# Reshaping a minibinder against aspartate racemase

Target, aspartate racemase: MIEETAKETRKGIPQIRKVGLLASIGVYKTKIYHRHFKKFNIEVISPGEKDKEEVMKVIYAIKAGDLSEEIKRNILKIAQKLIDKGAEAIIAGCTEIPLILKEGDVSVPIIDPTQILAKVAVQKAKI

Starting minibinder: SNSARREALIKFALDLADNAEDEGKAKKAKKKAKKVGKEVEKDEDLDDDEKEKKLVKGVRKVLRDLFGDEIFDSEIDLLVLDALEEGQ

Predicted structure:
């Protein structure tokens, strides 16, 4: 299903070269997004190690119900660092991230793999 | 489902274990992945769908053992689905 995310990203943004990934530390260790996006010549940019830990803290805060401006500012700062490194879209690699990081909060599209997966399934269903 | 999907999922779990930095966790996870793979394949009372479900359950535990709280259930779900699809 990560391959479908990469395919829809290329389809939606034909000239895209770089995406930023916000996800758990475990996901970064798997390299799963990097492997699939490489097939489409899309580089996946990860945060630095300190910022990966901050992404984890944000996810846990959201899971505990904290959607405060402080938590939003913390994730926006990391997303902006990825954009500054050339990310042309941000992958919300954990389902909590779209709860606080919305379209329009940053200058690039936010890609939600769960929403892409649901959209592709509906498109393949024939009525 | 067929045996290629199950083999791809086991290979994925073994590859993740082989790349783990904690040798103790890597060894334990690799042993568990091999054990669940062998138990599923030798169970002649299970059809292909039942074998896949049992293997998925076992591999999810392997991933949780490898990553602990550094990975979330929704992410494990995506990893498992991705691995199964590579066996198609």
């Amino acid at each position: 299903m990560i391959e479908e995310t990469a395919k829809e990203t290329r389809k939606g943004i034909p000239q895209i070269r770089k995406v930023g990934l916000l996800a758990s530390i475990g996901v970064y260790k798997t390299k799963i997004y990097h492997r699939h996006f490489k097939k489409f010549n899309i580089e996946v940019i990860s945060p630095g190690e300190k910022d990966k830990e901050e992404v984890m803290k944000v996810i846990y805060a959201i899971k505990a119900g904290d959607l405060s401006e402080e938590i939003k500012r913390n994730i926006l700062k990391i997303a902006q660092k990825l954009i500054d490194k050339g990310a042309e879209a941000i992958i919300a690699g954990c389902t909590e991230i779209p709860l606080i990081l919305k379209e329009g909060d940053v200058s690039v599209p936010i890609i939600d793999p769960t929403q892409i997966l649901a959209k592709v399934a509906v498109q393949k269903a024939k009525i | 489902s067929n045996s290629a999907r199950r083999e791809a999922l086991i290979k994925f779990a073994l590859d993740l274990a082989d790349n783990a930095e904690d040798e103790g966790k890597a060894k334990k996870a690799k042993k568990k992945a091999k054990k669940v793979g062998k138990e599923v394949e030798k169970d002649e009372d299970l059809d292909d769908d039942e074998k896949e479900k049992k293997l998925v359950k076992g591999v999810r535990k392997v991933l949780r053992d490898l990553f602990g709280d550094e990975i979330f259930d929704s992410e494990i779900d995506l990893l498992v689905l991705d691995a199964l699809e590579e066996g198609q």

All structures and binding effects described here, however plausible, were computed rather than measured.

## The last helix and the loop leading into it

The first mutant paired Glu75→Ile with Glu86→Asp and produced much weaker predicted binding than the starting design. The binder's Glu75, in its last helix, had hydrogen-bonded to both the backbone and side chain of target Ser24, which isoleucine's hydrocarbon side chain cannot do. Binder Glu86 had formed a salt bridge with target Arg35. No reliable pose emerged to show which change mattered.

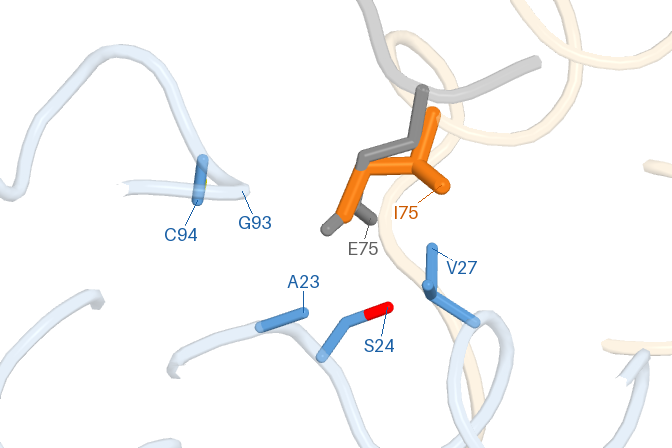
Glu75→Ile, laid onto the earlier pose near target Ser24 and Val27, with the old side chain gray, the new one orange and target residues blue. Each close-up shows one of several predicted models, with close polar atoms joined by dashes; the description keeps to bonds found in a majority of the models.

For Leu16→Ile, Leu78→Met, Leu79→Phe and Glu85→Asp together, the model expected binding to fall. Binder Phe79 kept target Ile32 but exchanged Thr30 for Ile2 and Val27, and the shorter Asp85 lost the hydrogen bond to target Met1. Binder Asp82 and Glu86 also lost contacts, suggesting that the end of the helix sat less well.

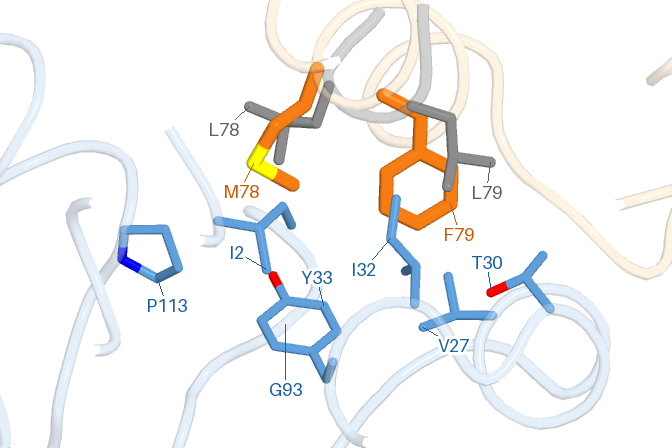
Leu79→Phe and Leu78→Met with target Ile2, Val27, Thr30 and Ile32.

Ser74→Asp and Asp82→Thr were evaluated next, and they helped predicted binding. Binder Ser74 had only grazed target Thr95, whereas aspartate hydrogen-bonded to its backbone and side chain, despite the like charge of target Glu96 nearby. Binder Thr82 gave up a hydrogen bond to target His36 but kept its packing, plausibly suiting Ile2 and Ile32 better than an acid had. This mutant became the incumbent, the design to beat.

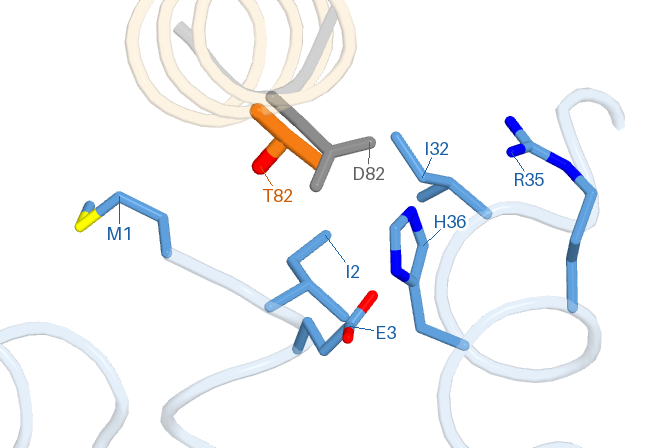
Asp82→Thr among target Ile2, Ile32 and His36.

What Glu70→Asp with Leu79→Asn produced was far weaker predicted binding, with no dependable pose. The binder's loop residue Glu70 had made backbone hydrogen bonds to target Ser24 and Gly26 and a salt bridge to Lys29. Binder Leu79 had rested on target Thr30 and Ile32, and a polar amide may have been a poor match for that surface.

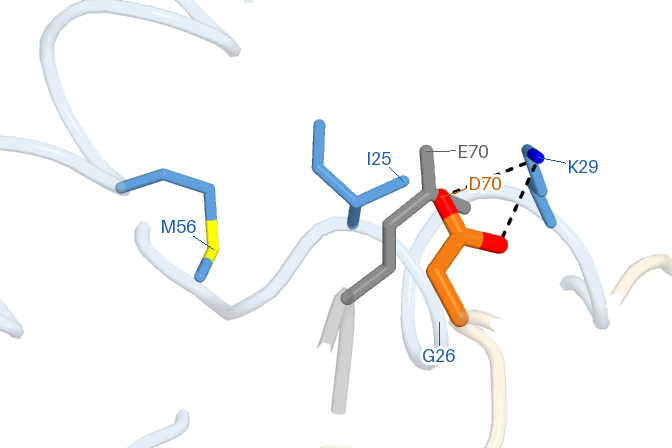
Glu70→Asp beside target Ile25, Gly26 and Lys29.

With Ala26→Gly, Glu70→Lys, Leu78→Ile and Glu86→Asp, the model expected binding to rise. Binder Lys70 preserved the backbone hydrogen bonds while its reversed charge paired with target Glu53, and binder Glu21 took over the bridge to target Lys29. Binder Asp86 lost target Arg35 but still bonded to His36, and the binder's Gly26 made no steady contact. The extra charge pair may have helped, though no substitution was isolated. All four entered the incumbent.

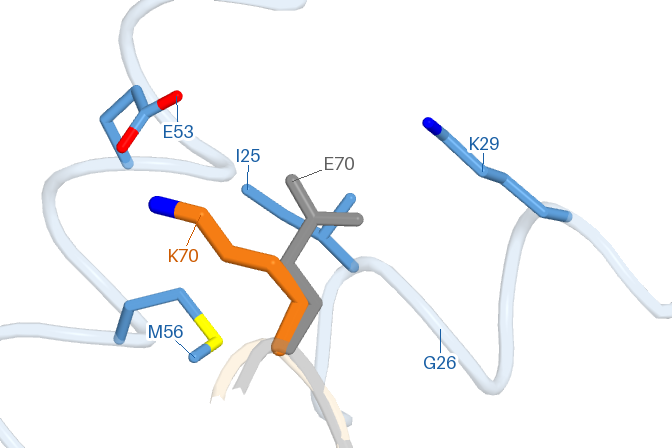
Glu70→Lys with target Gly26, Lys29 and Glu53.

## The flanks of the binding loop

Combining Glu21→Asp, Phe67→Leu, Asp74→Glu and Ile78→Met hurt predicted binding. Binder Asp21 kept the bridge to target Lys29, but Leu67 no longer reached Thr30 and Met78 let go of Met1. The longer binder Glu74 traded its hydrogen bonds with target Thr95 for a salt bridge to Lys63, which apparently did not make up for the losses.

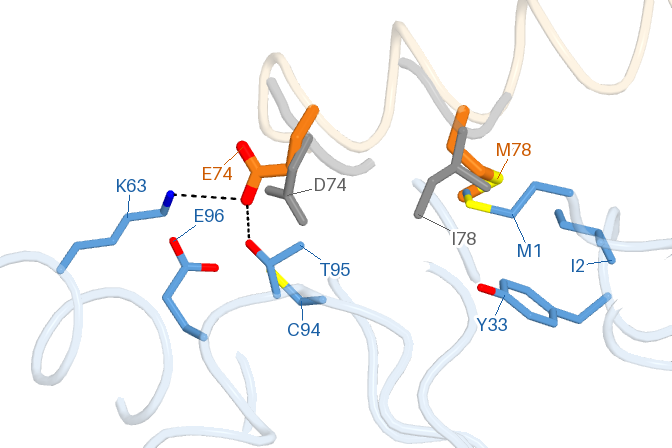
Asp74→Glu and Ile78→Met with target Met1, Ile2, Lys63 and Thr95.

Asp69→Glu and Phe72→His yielded much weaker predicted binding. Binder position 69 held target Tyr60 through its backbone either way. Binder Phe72, however, had nestled among target Ser24, Met56, Ile59, Tyr60, Lys63 and Cys94. Histidine gained a hydrogen bond to Ser24 but lost Met56, and binder Lys70 lost its own bond to Ser24. A smaller, polar ring probably filled this largely hydrophobic pocket poorly.

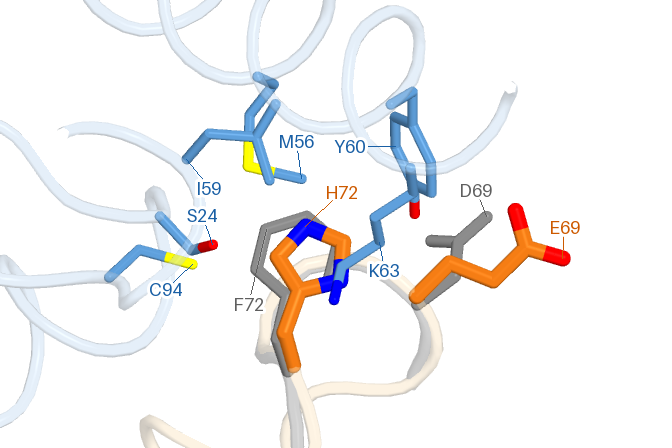
Phe72→His and Asp69→Glu with target Ser24, Met56, Ile59 and Tyr60.

For Glu21→Gln, Asp69→Glu, Lys70→Asp and Glu75→Ser, the model expected binding to drop steeply. Neutral binder Gln21 lost the bridge to target Lys29, which Asp70 picked up in place of Glu53. The loop's backbone bonds survived, but binder Ser75 made neither hydrogen bond to target Ser24, presumably because it was too short.

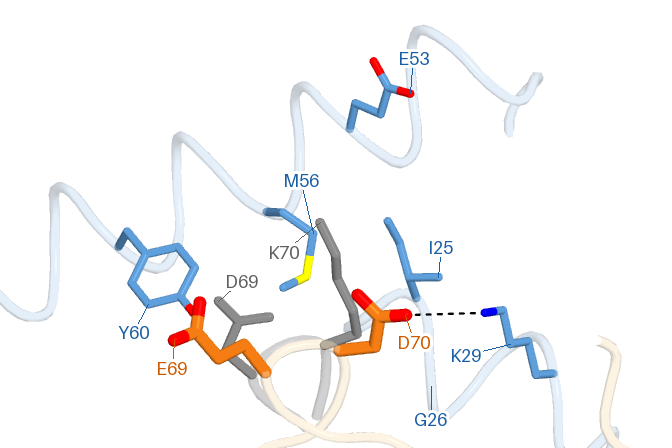
Lys70→Asp and Asp69→Glu near target Gly26, Lys29, Glu53 and Tyr60.

Gly37→Ala with Ile78→Leu neither helped nor hurt predicted binding appreciably, so the incumbent stayed. Position 37, in the binder's second helix, had no lasting target contact, and Leu78 lay against target Met1 and Ile2 just as isoleucine had. Either branched hydrophobic residue seemed to serve.

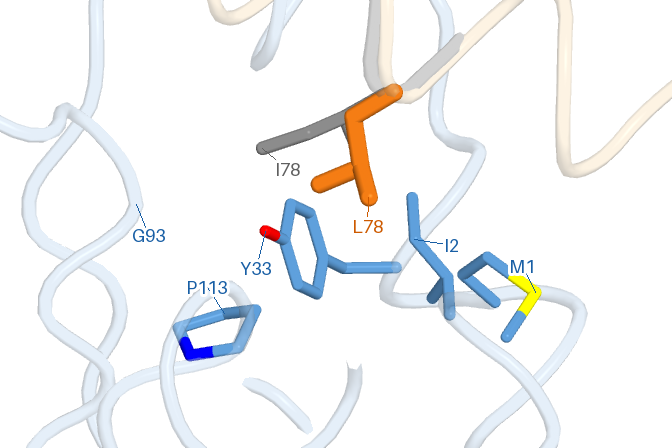
Ile78→Leu beside target Met1 and Ile2.

Asp74→Glu with Glu85→Val produced far weaker predicted binding. Binder Glu74 again left target Thr95 for Lys63, suggesting that aspartate's shorter reach suited this spot. Binder Val85 could not replace glutamate's hydrogen bond to the backbone of target Met1, and binder Leu81 lost Met1 too, so either site could have been responsible.

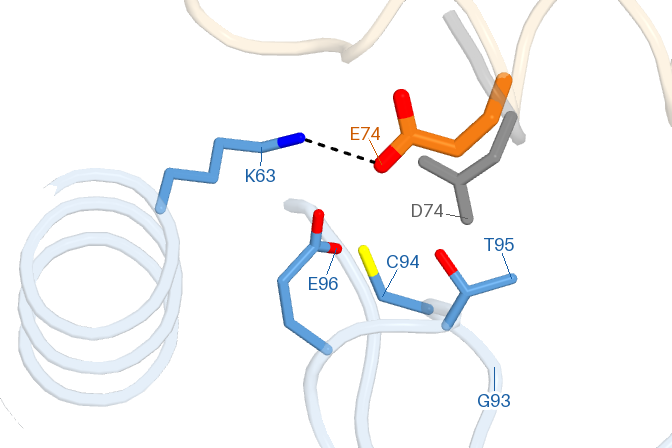
Asp74→Glu with target Lys63, Thr95 and Glu96.

The model expected binding to fall sharply with Glu21→Ile and Phe67→Leu. Uncharged binder Ile21 lost target Lys29 altogether. Phe67, in the binder's third helix, had spread over target Gly26, Lys29 and Thr30, while leucine only brushed Gly26. Leu67 had retained more contact alongside Asp21, so the salt bridge and this packing may support each other.

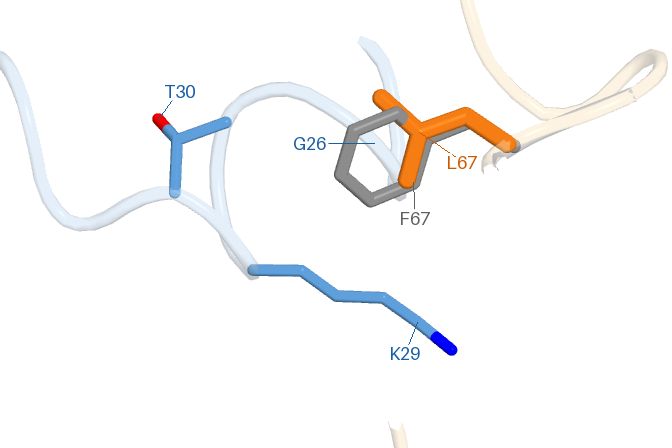
Phe67→Leu against target Gly26, Lys29 and Thr30.

Glu75→Asp and Ile78→Glu, evaluated together, badly hurt predicted binding. One methylene shorter, binder Asp75 still bonded to the side chain of target Ser24 but missed its backbone, and binder Lys70 lost its bond to Ser24 as well. Binder Glu78 gained a hydrogen bond to target Met1 while placing a charge against hydrophobic residues. Keeping the acid at position 75 did not keep all its contacts.

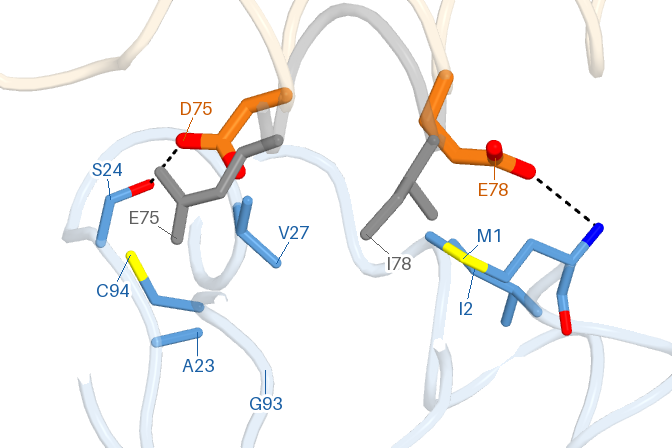
Glu75→Asp and Ile78→Glu with target Met1, Ile2, Ser24 and Val27.

Phe72→Ser with Leu81→Glu gave much weaker predicted binding and no trustworthy pose. Serine would leave the target pocket around Met56, Ile59 and Tyr60 largely empty, a likely cause. Binder Leu81, which had leaned on target Met1, became charged at the same time and may have contributed.

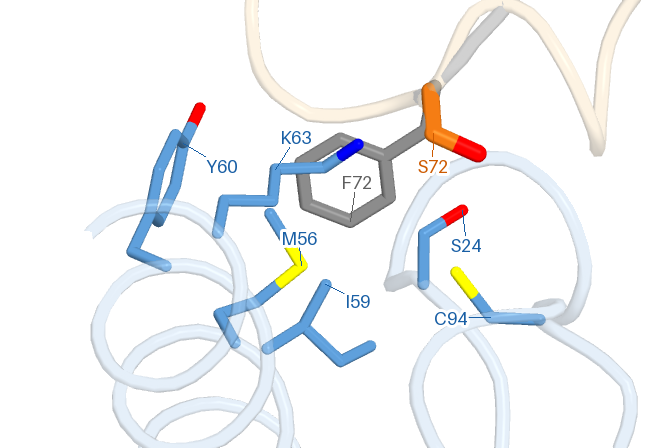
Phe72→Ser, laid onto the earlier pose, among target Met56, Ile59 and Tyr60.

## Around target Lys29, Ile32 and His36

For Phe12→Gln and Glu21→Pro, the model expected binding to decline. Phe12, in the binder's first helix, had covered target Ile32, which glutamine scarcely reached. Binder Pro21 touched target Lys29 but could not pair with its charge, and binder Phe67 lost Lys29 too. Both a hydrophobic contact and a salt bridge had gone.

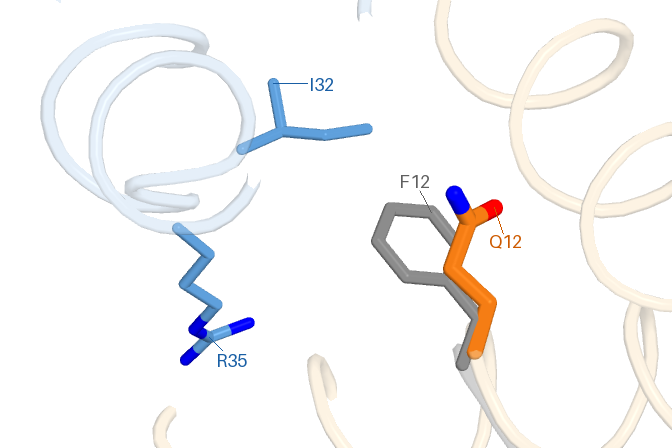
Phe12→Gln near target Ile32 and Arg35.

A mutant carrying Phe67→Ile, Ile78→Met, Leu81→Lys and Glu85→Gly hurt predicted binding severely. Binder Ile67 kept only target Gly26, and positions 78, 81 and 85 all released target Met1. The binder's Glu21 salt bridge and the bonds from Asp69 and Asp74 to target Tyr60 and the Thr95 backbone also vanished, suggesting a widespread loosening.

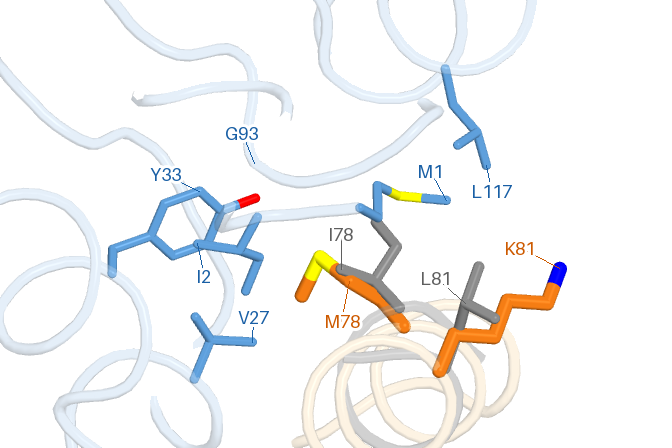
Ile78→Met and Leu81→Lys near target Met1, Ile2 and Leu117.

What Leu81→Ile and Thr82→Ile produced was tighter predicted binding. Binder Ile82 gave up threonine's contacts with target Ile2, including a backbone hydrogen bond, and settled against Ile32, Tyr33, His36 and Leu117. Binder Ile81 left target Met1 and only skimmed Leu117, while Ile78 moved onto Pro113 and Leu79 gained Val27. The helix seemed to profit from hydrophobic packing away from the target's N-terminus. Both substitutions joined the incumbent.

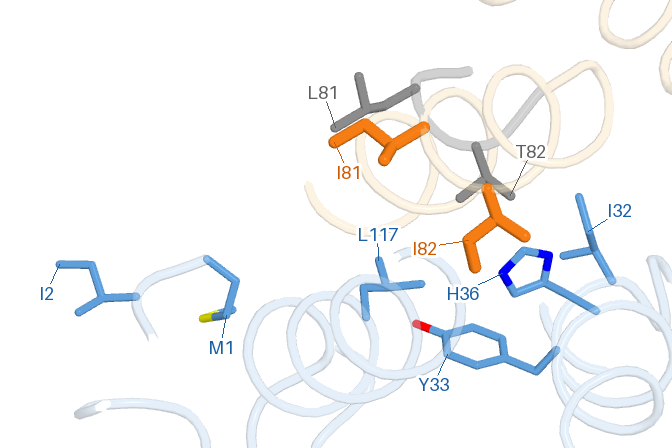
Thr82→Ile and Leu81→Ile with target Ile32, Tyr33, His36 and Leu117.

With Ile71→Val, Leu79→Met, Ile82→Glu and Glu85→Met, the model expected binding to plunge. The smaller binder Val71 lost target Val27, and of leucine's partners Met79 kept only Ile32. Binder Glu82 hydrogen-bonded to target His36 and the N-terminal backbone, but lost Tyr33 and Leu117 and sat near the like-charged Glu3. New polar bonds apparently could not replace the lost packing.

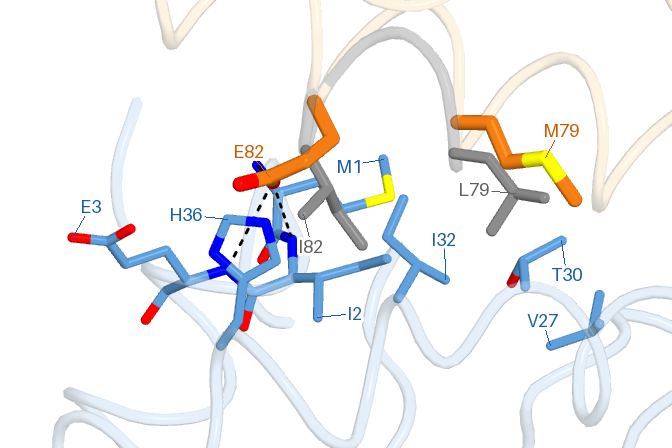
Ile82→Glu and Leu79→Met with target Met1, Glu3, Ile32 and His36.

## Around target Ser24 and Val27

Phe67→Gln, Asp69→Ala, Glu75→Arg and Ala83→Gly together greatly hurt predicted binding, leaving no convincing pose. Arginine put a longer, oppositely charged side chain where binder Glu75 had accepted hydrogen bonds from target Ser24, and glutamine removed the ring lying over target Gly26 and Thr30. Either could have been disruptive, and glycine may also have destabilized the helix.

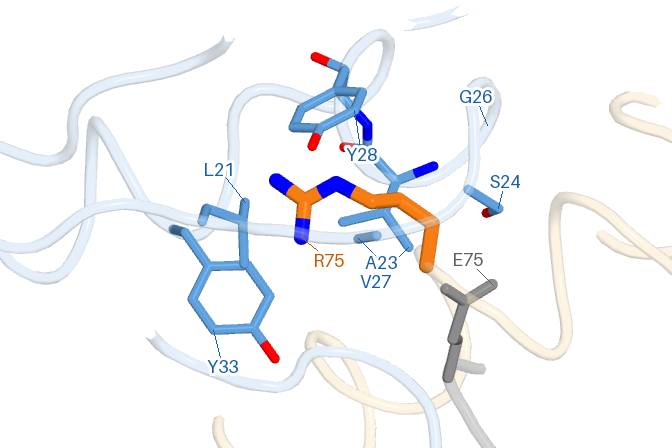
Glu75→Arg, laid onto the earlier pose, near target Ala23, Ser24 and Val27.

Glu75→Leu with Ile78→Val produced far weaker predicted binding, again without a reliable pose. Like isoleucine before it, leucine at binder position 75 offered target Ser24 no side-chain hydrogen bonds. Valine also trimmed the binder side chain that had rested on target Pro113.

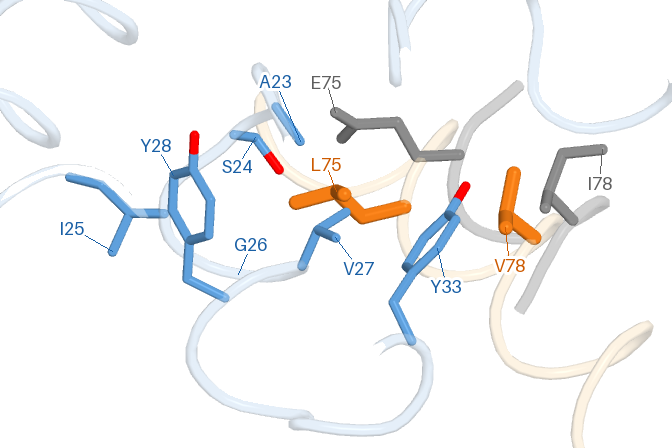
Glu75→Leu and Ile78→Val, laid onto the earlier pose, with target Ser24, Val27 and Tyr33.

## What the target asks of a binder

The best design was the incumbent established by Leu81→Ile and Thr82→Ile, with far better predicted binding than the start and a confidently modelled interface. Altogether it carried Ala26→Gly, Glu70→Lys, Ser74→Asp, Leu78→Ile, Leu81→Ile, Asp82→Ile and Glu86→Asp.

Final sequence: SNSARREALIKFALDLADNAEDEGKGKKAKKKAKKVGKEVEKDEDLDDDEKEKKLVKGVRKVLRDLFGDKIFDDEIDILVIIALEDGQ

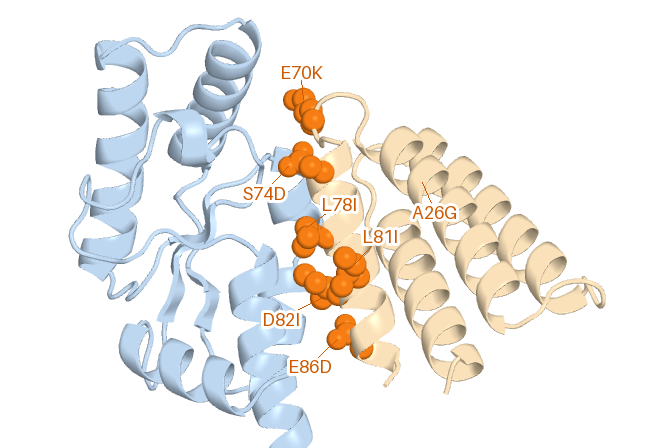
The final complex, with the target pale blue, the binder pale orange and side chains that differ from the start as orange spheres.

Substitutions always came in groups, so single-position preferences remain inferences. The predictions favored a few polar anchors of the proper length: binder Glu75 on target Ser24, Asp74 on Thr95, and an acid at position 21 facing Lys29. Every mutant that replaced Glu75 fared far worse. Binder positions 69 and 70 held target Tyr60, Ser24 and Gly26 through backbone atoms, and position 70 accommodated a charge reversal.

Around these anchors, the predictions favored well-fitted hydrophobic side chains. Binder Phe72 filled the target's pocket at Met56, Ile59 and Tyr60, Phe67 covered Gly26, Lys29 and Thr30, and Phe12 lay on Thr30 and Ile32. Binder Ile71, Leu79 and Ile82 lined the target surface running from Val27 through Ile32 and Tyr33 to Leu117, while isoleucine or leucine served at position 78.

The changes to avoid, by these predictions, were shrinking the aromatic residues, putting polar groups at binder position 79 or charges at 78 and 82, lengthening Asp74, and removing Glu75. An added hydrogen bond or salt bridge did not rescue mutants that gave up these contacts.